The surface covered here, on a ribonuclease P protein component from the unclassified Parcubacteria group, is a stretch of β-sheet with its neighboring loops and helices. It presents aromatic and aliphatic side chains among several lysines. The binder is an antibody Fv, with VH and VL each numbered sequentially. All structures and binding effects described are computed, and none comes from experiment.

Target sequence: MLPKPHRLNRSKDISHVFQKGRSFFTKILGFKVVKNHLGVSRFGIITSIKVEKRATKRNKIKRRIREIIRLKLPDIKEGYDFLIIALPPIVDKNYQEISETIHQILQKLKLLNK

Starting Fv: VH: QVQLQESGPGLVKPSETLSLTCTVSGGSISSENVMWGWIRQPPGKGLEWIGSIFSLEALTYNPSLKSRVTISVDTSKNQFSLKMNSMTAADTAVYYCARFEQLEDEETGRYGPFGIDYWGQGTLVTVSS VL: QSALTQPPSVSGAPGQRVAISCTGSSANIVRYDSVHWYQQLPRTAPKLLIYGNDIRASGVPDRFSGSQSGTSASLVITGLQPEDEADYFCQSWYFLDFIQVFGTGTKVTVL

Modelled complex:
Amino acid sequence: MLPKPHRLNRSKDISHVFQKGRSFFTKILGFKVVKNHLGVSRFGIITSIKVEKRATKRNKIKRRIREIIRLKLPDIKEGYDFLIIALPPIVDKNYQEISETIHQILQKLKLLNK
Amino acid sequence: QVQLQESGPGLVKPSETLSLTCTVSGGSISSENVMWGWIRQPPGKGLEWIGSIFSLEALTYNPSLKSRVTISVDTSKNQFSLKMNSMTAADTAVYYCARFEQLEDEETGRYGPFGIDYWGQGTLVTVSS
Amino acid sequence: QSALTQPPSVSGAPGQRVAISCTGSSANIVRYDSVHWYQQLPRTAPKLLIYGNDIRASGVPDRFSGSQSGTSASLVITGLQPEDEADYFCQSWYFLDFIQVFGTGTKVTVL
């Protein structure tokens, strides 16, 4: 579970990131990101029935992504709102593959502290 | 620089299969997070996307054409191909291959996903009885 | 198949400003990520002009600019020149399935 300050869950905030965020997409995940004014980064995760029809399996995908983000929080720049968009091929990927993809996207977007 | 060149027949009979190949030079078809695709333009009309392959694995087709379109890749020849079955006169068009890239603005670090930075020259395919 | 709606034609005298709209439905705003613009000279392949709503491609003059708001995007040409006479297409895509969508096209005429 992400700590409460790092949760992006209000529909207005999600819509803002979706419309204004800069983007990078791989075959399994897409990110949309916009600077916020909060001093902390917040994360929302989007799945749809196109990814997986069963809600319980969609929730497992979301939980895995949240865990990966939680472990990477110290390395992620603060002050950004993120939408993480699961894409259909993610259902066939293991934890390590998803973690590596998230890391590569963060590098491309220049959102790692290093 | 990357160049794309279409090859294949300029004339196809009704009901037959169109087969086109796009040869990529000056870059690798195996590049990560790149999309390769086919677009057509009937004479005097607009552009219609046919289908694409993303990162050599994720195939997507225009829903209106999906039942008769196949895109494939030959990495050893640095090529990707289009097959379109059951051609009719309505399929007469210039056919382009294209590279869709996640285009970076290096000054700001912003990306524009899937803009087309390289087009082939286009090849006219005529379907006539 | 969906298309993005553009005016069929616009015109202006040299030095004037023209604007080209590219409009999706309200349902499509949730599905589009960013808008790209292409210039097509007669008997040639299209050429990238603007990507990511408002970023000029390499070698594109400052008189070309793009913007996006709501369900609409716009390409503006200021200081219109004779060589700007061409067809212009917008393009976007649906983020969940990578389906690509082109605009209906706009012919720019320089008077």
């Amino acid at each position: 579970m992400l700590p409460k300050p790092h949760r992006l869950n209000r529909s207005k905030d999600i819509s803002h990131v979706f419309q204004k965020g800069r983007s990078f997409f791989t075959k399994i995940l897409g990110f949309k990101v916009v600077k916020n004014h909060l001093g902390v980064s917040r994360f929302g995760i989007i799945t749809s029935i196109k990814v997986e029809k069963r809600a319980t399996k969609r929730n497992k995908i979301k939980r895995r992504i949240r865990e990966i983000i939680r472990l990477k929080l110290p390395d992620i720049k603060e002050g950004y709102d993120f939408l993480i968009i699961a894409l259909p091929p993610i259902v066939d990927k293991n934890y390590q593959e998803i973690s590596e993809t998230i890391h590569q996207i963060l590098q491309k977007l220049k959102l790692l502290n290093k | 620089q990357v160049q794309l060149q279409e090859s294949g027949p300029g004339l196809v009979k009704p009901s037959e299969t169109l087969s086109l190949t796009c040869t990529v030079s000056g870059g690798s078809i195996s590049s990560e997070n790149v999309m390769w695709g086919w677009i057509r333009q009937p004479p005097g009309k607009g552009l219609e996307w046919i289908g694409s392959i993303f990162s050599l694995e994720a195939l997507t087709y225009n829903p209106s054409l999906k039942s008769r379109v196949t895109i494939s890749v030959d990495t050893s020849k640095n090529q990707f191909s289009l097959k379109m079955n059951s051609m009719t006169a309505a399929d007469t068009a210039v056919y382009y291959c294209a590279r869709f890239e996640q285009l970076e603005d290096e000054e700001t670090g912003r990306y524009g996903p899937f803009g087309i930075d390289y087009w082939g020259q286009g090849t006219l395919v005529t379907v006539s009885s | 198949q969906s298309a993005l709606t553009q005016p069929p034609s616009v015109s202006g005298a040299p030095g004037q400003r023209v604007a080209i709209s590219c409009t999706g439905s309200s349902a499509n705003i949730v599905r589009y990520d960013s808008v790209h613009w292409y210039q097509q000279l007669p008997r040639t392949a299209p050429k990238l002009l603007i990507y990511g709503n408002d970023i000029r491609a390499s070698g594109v003059p400052d008189r070309f600019s793009g913007s996006q708001s709501g369900t609409s995007a716009s390409l503006v040409i200021t200081g219109l020149q004779p060589e700007d006479e061409a067809d212009y297409f917008c393009q976007s895509w649906y983020f969940l399935d990578f389906i690509q969508v082109f605009g209906t096209g706009t012919k720019v005429t320089v008077l």

In the starting model, the target's Phe25 is surrounded by VH Phe54, Gln102, Pro113 and Phe114 and by VL Trp93 and Phe95. Its neighbor Phe24 meets VH Asn33, Gln102 and Tyr111. Four salt bridges join VH Glu57 to Lys27, VH Glu104 to Lys110, VL Asp33 to Lys32, and VL Asp97 to Lys50. This design is the initial running best. Below, binder residues carry a VH or VL label, and unlabeled residues belong to the target.

VL D33N leaves computed binding about where it was. The aspartate in CDR-L1 forms a hydrogen bond to Ser23 as well as its bridge to Lys32, whereas the neutral amide only grazes the lysine. VL Tyr32, however, now rests against Phe18 and hydrogen-bonds to Lys32 through its backbone. Around Phe25, VL Phe98 gains contact as VL Trp93 and Phe95 lose it. The gains may offset the losses, and the mutation is not kept.

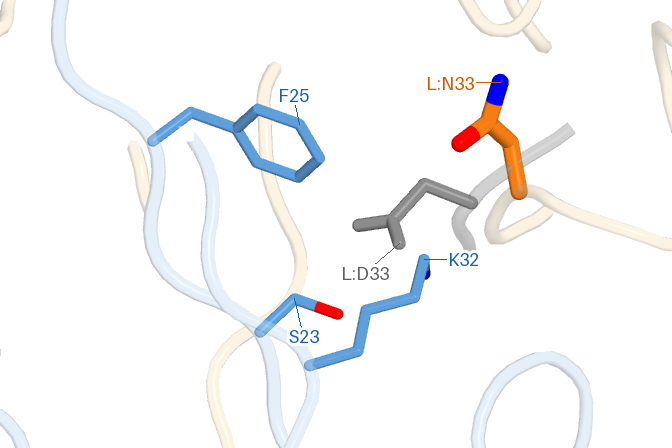
VL D33N beside Ser23, Phe25 and Lys32, with the old side chain gray, the new one orange and target residues blue. These views use one predicted model apiece and draw its polar contacts as dashes; the discussion ignores those that don't recur across predictions.

The combination of VH N33H, VH F54Y and VL D97T is disfavored by the calculation. The original residues respectively touch Phe24, lie along Phe25, Thr26 and Lys27, and pair with Lys50. Threonine cannot supply that charge pair, and tyrosine adds a hydroxyl to a ring already in contact with the target. The variant has no reliable placement, so its contacts cannot show which change matters.

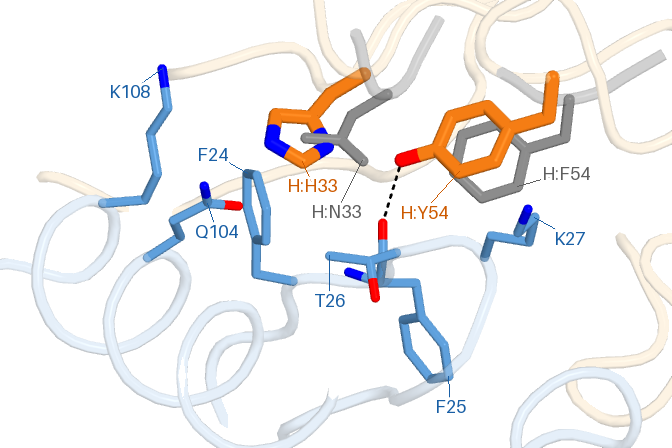
VH F54Y and N33H near Phe24, Phe25, Thr26 and Lys27.

With VH E57P, VH Y111G and VL L96D, computed binding goes down sharply. Proline removes the charge facing Lys27, and glycine removes a ring that spans Phe24, Lys108 and Leu109. Aspartate puts a charge where leucine brushes a partly nonpolar patch including Ile85 and Leu87. Any of these could be costly, but the model finds no dependable arrangement for the complex.

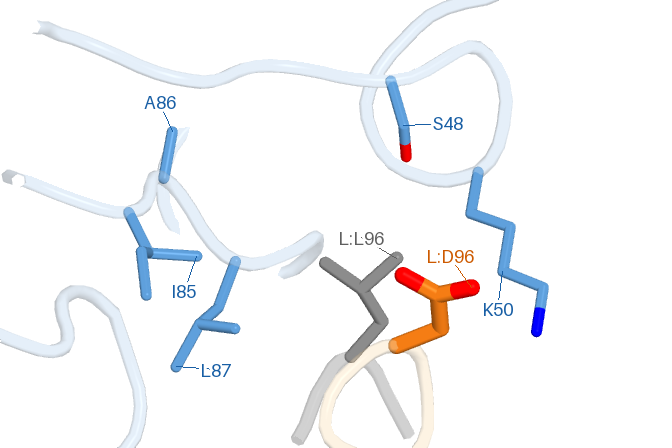
VL L96D near Ser48, Lys50, Ile85 and Leu87, with the variant laid onto the earlier design's pose.

A variant carrying VH E57I, VL R31N and VL F98Y is far inferior by the score. Asparagine removes a positive charge close to Lys50, which in principle eases repulsion. Isoleucine, however, gives up the bridge to Lys27, and tyrosine makes the ring against Leu87 more polar. The binding geometry is again uncertain, leaving the three effects unresolved.

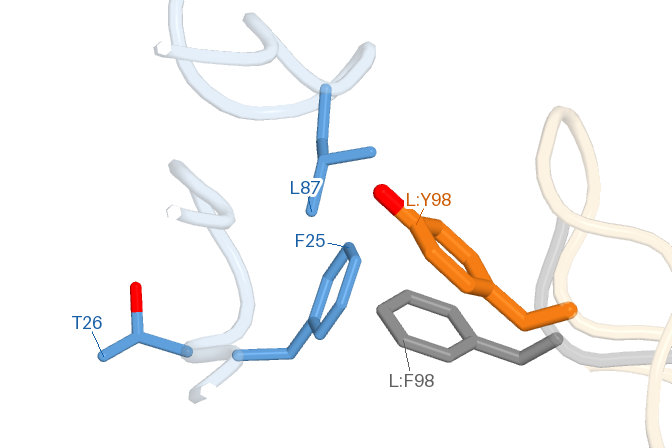
VL F98Y near Phe25, Thr26 and Leu87, with the variant superimposed on the earlier design's pose.

VH F114Y makes no appreciable difference to the calculation. This CDR-H3 ring stays against Phe25, and its new hydroxyl hydrogen-bonds to that residue's backbone. Elsewhere, the bridge from VH Glu104 to Lys110 disappears, as does the close approach of VL Arg31 to Lys50. An extra hydrogen bond need not yield a net gain, and the starting design remains the running best.

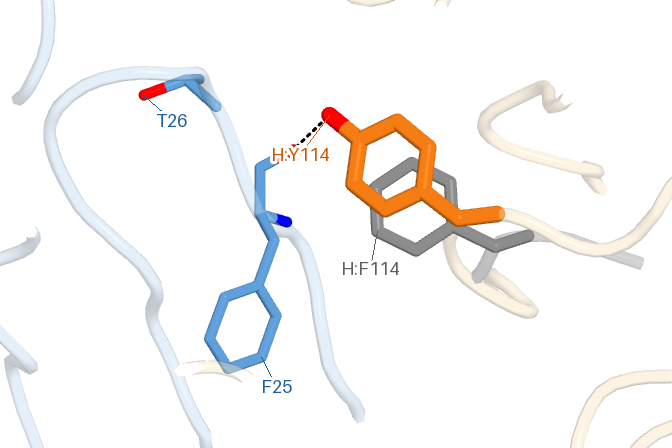
VH F114Y alongside Phe25 and Thr26.

Together, VH F54G, VL L96Y and VL F98Y are strongly disfavored by the calculation. Glycine strips CDR-H2 of the ring that covers Phe25 through Lys27, while the tyrosines add bulk and hydroxyl groups to CDR-L3 near Leu87. Lost packing and crowding are both plausible causes, although the variant cannot be positioned well enough to test either.

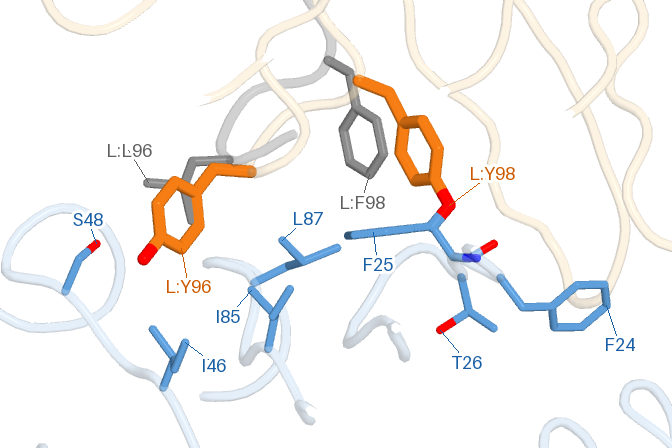
VL L96Y and F98Y near Phe25, Ile46, Ser48, Ile85 and Leu87.

When VH N33Y is joined by VL R31F and VL W93F, computed binding goes up. The CDR-H1 asparagine touches only Phe24, but tyrosine also reaches Thr26 and Lys108 and hydrogen-bonds to Gln104. Its long ring and polar tip suit a site where nonpolar surface adjoins an amide. VL Phe31 lightly touches Phe18 and removes the like charge near Lys50, while the smaller VL Phe93 preserves contact with Phe25.

VL Phe98 also reaches Phe25, and the backbone of VH Gly109 gains a hydrogen bond to Arg22. Broader packing and reduced repulsion could both contribute, and no one mutation can take the credit. All three are carried forward in the new running best.

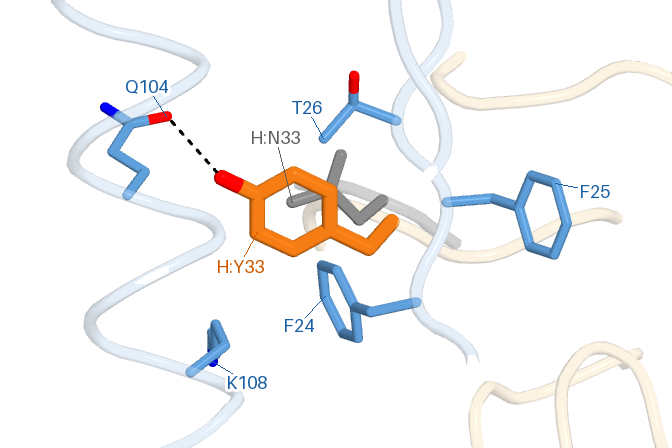
VH N33Y among Phe24, Phe25, Thr26, Gln104 and Lys108.

Adding VH Q102I, VL F31S and VL F95L gives a variant that is greatly inferior by the score. The Fv sits differently on the target. VH Gln102 lies against Phe24 and Phe25 and hydrogen-bonds to the Phe25 backbone, whereas isoleucine has no polar side-chain group and ends up at Pro89. VL Ser31 makes no lasting contact. VL Leu95 retains Phe25 and Ile85 but exchanges Phe18 for Leu87. The glutamine may help hold the original orientation, though its role is not isolated.

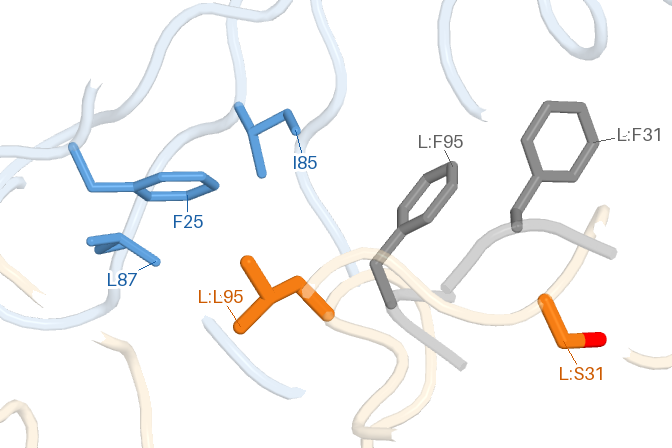
VL F95L and F31S with Phe25, Ile85 and Leu87, the old binder being laid onto the new pose.

Computed binding goes down steeply for VH F54E, VH Y111L and VL F93Y. All three replace aromatic residues that meet Phe24 or Phe25. Glutamate brings charge to a packing position, leucine offers less surface to Phe24 and Leu109, and tyrosine adds a hydroxyl beside Phe25. These changes may disturb the nonpolar contacts, but no trustworthy model of the complex emerges to confirm it.

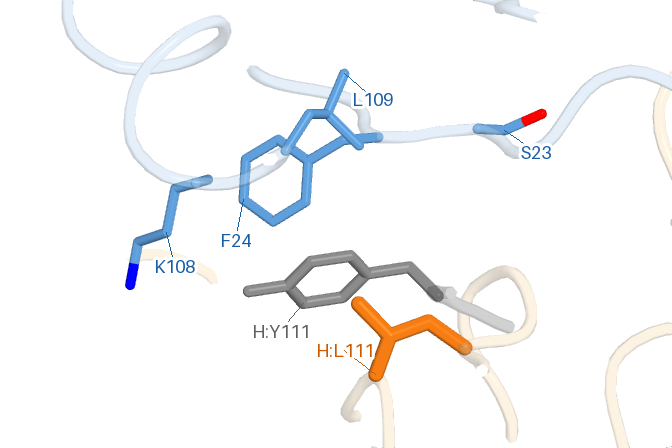
VH Y111L near Ser23, Phe24, Lys108 and Leu109, with the variant placed on the earlier design's pose.

The single mutation VL D97K is disfavored by the calculation. Aspartate in CDR-L3 pairs with Lys50, while the replacement lysine finds no stable partner. New contacts form from VH Ala58 to Lys27, VL Leu96 to Lys50 and VL Phe98 to Thr26. Meanwhile VH Tyr33 loses Lys108, VH Phe54 loses Phe25, and VH Glu104 loses Lys110. Reversing the charge opposite a lysine probably accounts for the decline, with consequences that extend into the other chain.

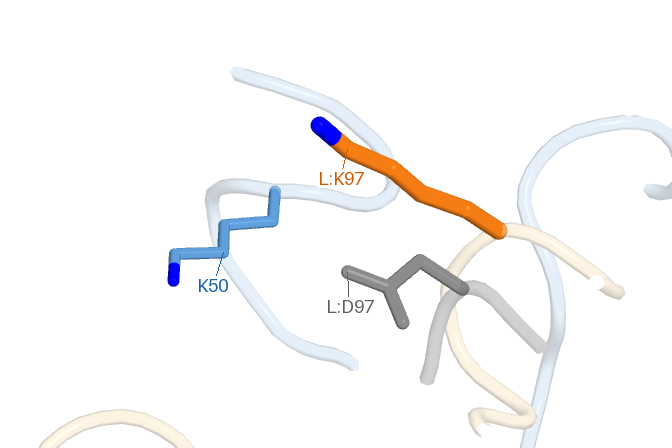
VL D97K and the target's Lys50.

VH S55N is inferior by the score. The CDR-H2 serine makes only glancing contact with Lys27, and asparagine holds no persistent contact at all. The adjacent VH Phe54 also loses its contact with Phe25. The larger side chain may disturb the loop that presents this ring, which would explain how so peripheral a residue can matter.

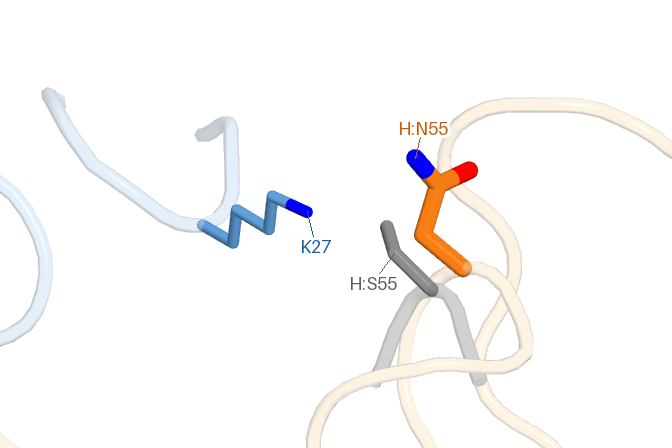
VH S55N near Lys27.

The calculation favors VL F95I. Isoleucine keeps the phenylalanine's contacts with Phe18, Phe25 and Ile85 and adds Lys32, although the hydrogen bond from VH Gly109 to Arg22 is lost. A compact, branched side chain may fit between these residues better than a flat ring does. The earlier leucine came with two other mutations, so it cannot establish whether the branching pattern matters. VL Ile95 is carried forward into the running best.

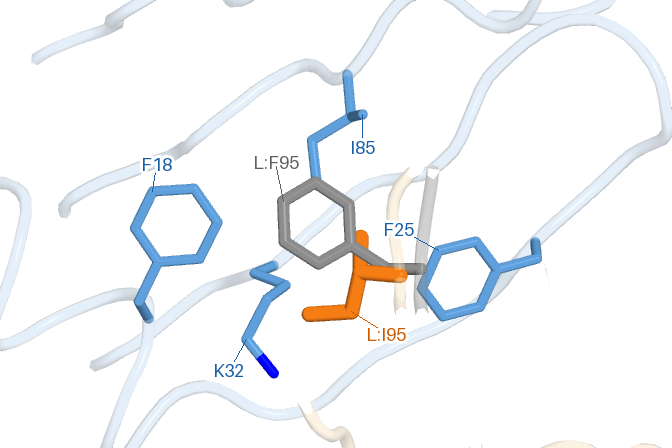
VL F95I among Phe18, Phe25, Lys32 and Ile85.

For VH Y33L, VH Y111F and VH F114W, computed binding goes down by a large margin. VH Leu33 keeps Phe24 and Thr26 but loses Lys108 and the hydrogen bond to Gln104. VH Phe111 lies against Phe24, Lys108 and Leu109, yet lacks the hydrogen bond that tyrosine makes to the Lys108 backbone in the running best. The bulkier VH Trp114 still meets Phe25, while VH Phe54 no longer does. The missing hydroxyls and a crowded center are both reasonable explanations.

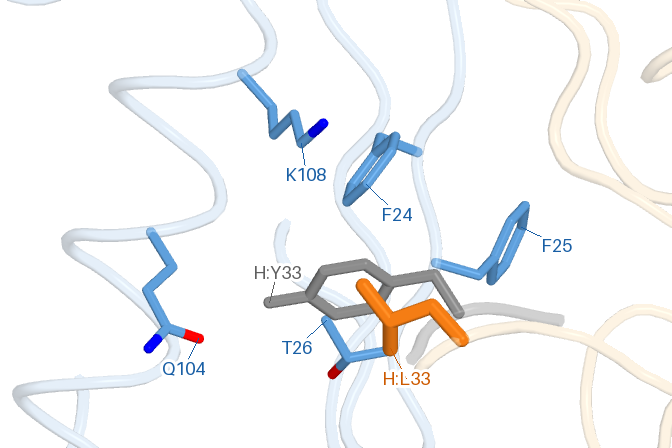
VH Y33L with Phe24, Phe25, Thr26, Gln104 and Lys108.

VL D33G is disfavored by the calculation. In the running best, the aspartate touches Phe25 in addition to bonding with Ser23 and Lys32, and glycine does none of this. VH Pro113 comes away from Ser23 and Phe25, and VL Phe93 from Phe25. Contacts appear from VL Gln68 to Gln19, VL Leu96 to Ile85 and VL Asp97 to Lys50, but apparently do not compensate. Since asparagine was tolerated in the starting design, having a side chain to support the local structure may matter more than its charge.

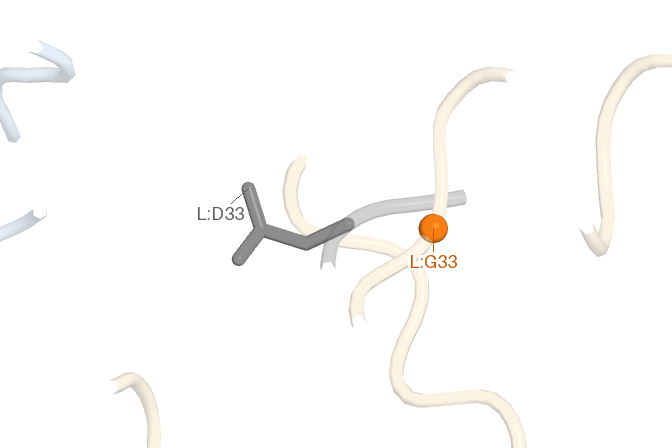
VL D33G with the old binder laid onto the new pose and no target residue near enough to draw.

VH A58Y, VH L59I and VL D33E together are about level with the running best by the score. Where alanine only skims Lys27 and Pro89, VH Tyr58 lies across Leu87, Pro88 and Pro89. Neither residue at VH position 59 engages the target consistently. The longer VL Glu33 keeps the bridge to Lys32 but gives up Ser23 and Phe25. VH Phe54 gains Leu87 and VL Leu96 gains Phe18, while VH Pro113 loses Ser23 and Phe25 and VH Glu104 loses Lys110. Added packing at the edge seems to balance losses at the center, and the mutations are not retained.

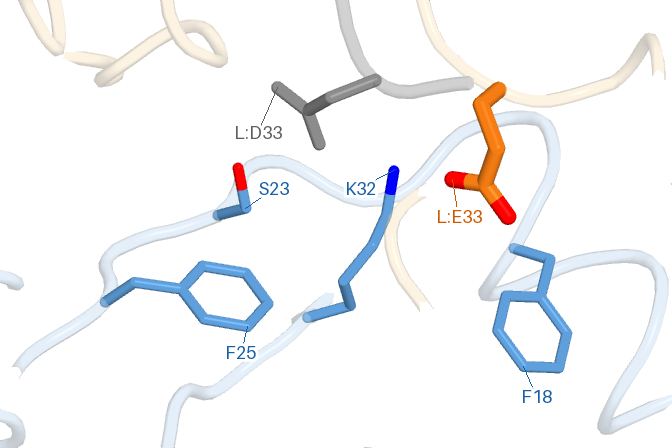
VL D33E near Phe18, Ser23, Phe25 and Lys32.

The best design overall thus carries VH N33Y with VL R31F, W93F and F95I. It is far superior to the start in predicted binding, and its interface is modelled with moderate confidence.

Final Fv: VH: QVQLQESGPGLVKPSETLSLTCTVSGGSISSEYVMWGWIRQPPGKGLEWIGSIFSLEALTYNPSLKSRVTISVDTSKNQFSLKMNSMTAADTAVYYCARFEQLEDEETGRYGPFGIDYWGQGTLVTVSS VL: QSALTQPPSVSGAPGQRVAISCTGSSANIVFYDSVHWYQQLPRTAPKLLIYGNDIRASGVPDRFSGSQSGTSASLVITGLQPEDEADYFCQSFYILDFIQVFGTGTKVTVL

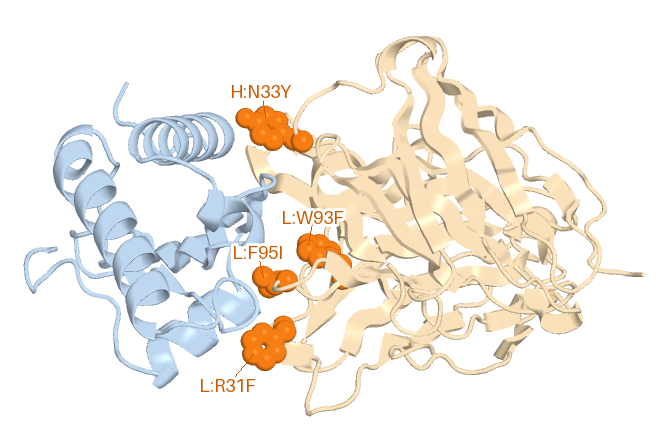
The whole final complex, with the target pale blue, the binder pale orange and the side chains that differ from the start as orange spheres.

On this target, the predictions favor close coverage of Phe24 and Phe25. Aromatic rings at VH 54 and 114 and VL 93 and 98, along with VH Pro113, enclose Phe25, while VH Gln102 hydrogen-bonds to its backbone. Tyrosines at VH 33 and 111 cover Phe24 and form hydrogen bonds to Gln104 and the Lys108 backbone. Most of these preferences rest on modelled contacts and combined mutations. A single mutation directly supports isoleucine over phenylalanine at VL 95, against Phe18, Phe25, Lys32 and Ile85.

Around this center, the favored design meets the target's lysines with acids at VH 57 and 104 and VL 33 and 97, and has a neutral residue at VL 31. At VL 33, a polar side chain appears sufficient even without charge. The predictions argue against glycine there, against a positive charge at VL 97 facing Lys50, and against enlarging VH Ser55 to asparagine. They also discourage replacing several of the central rings or their hydrogen-bonding neighbors at once.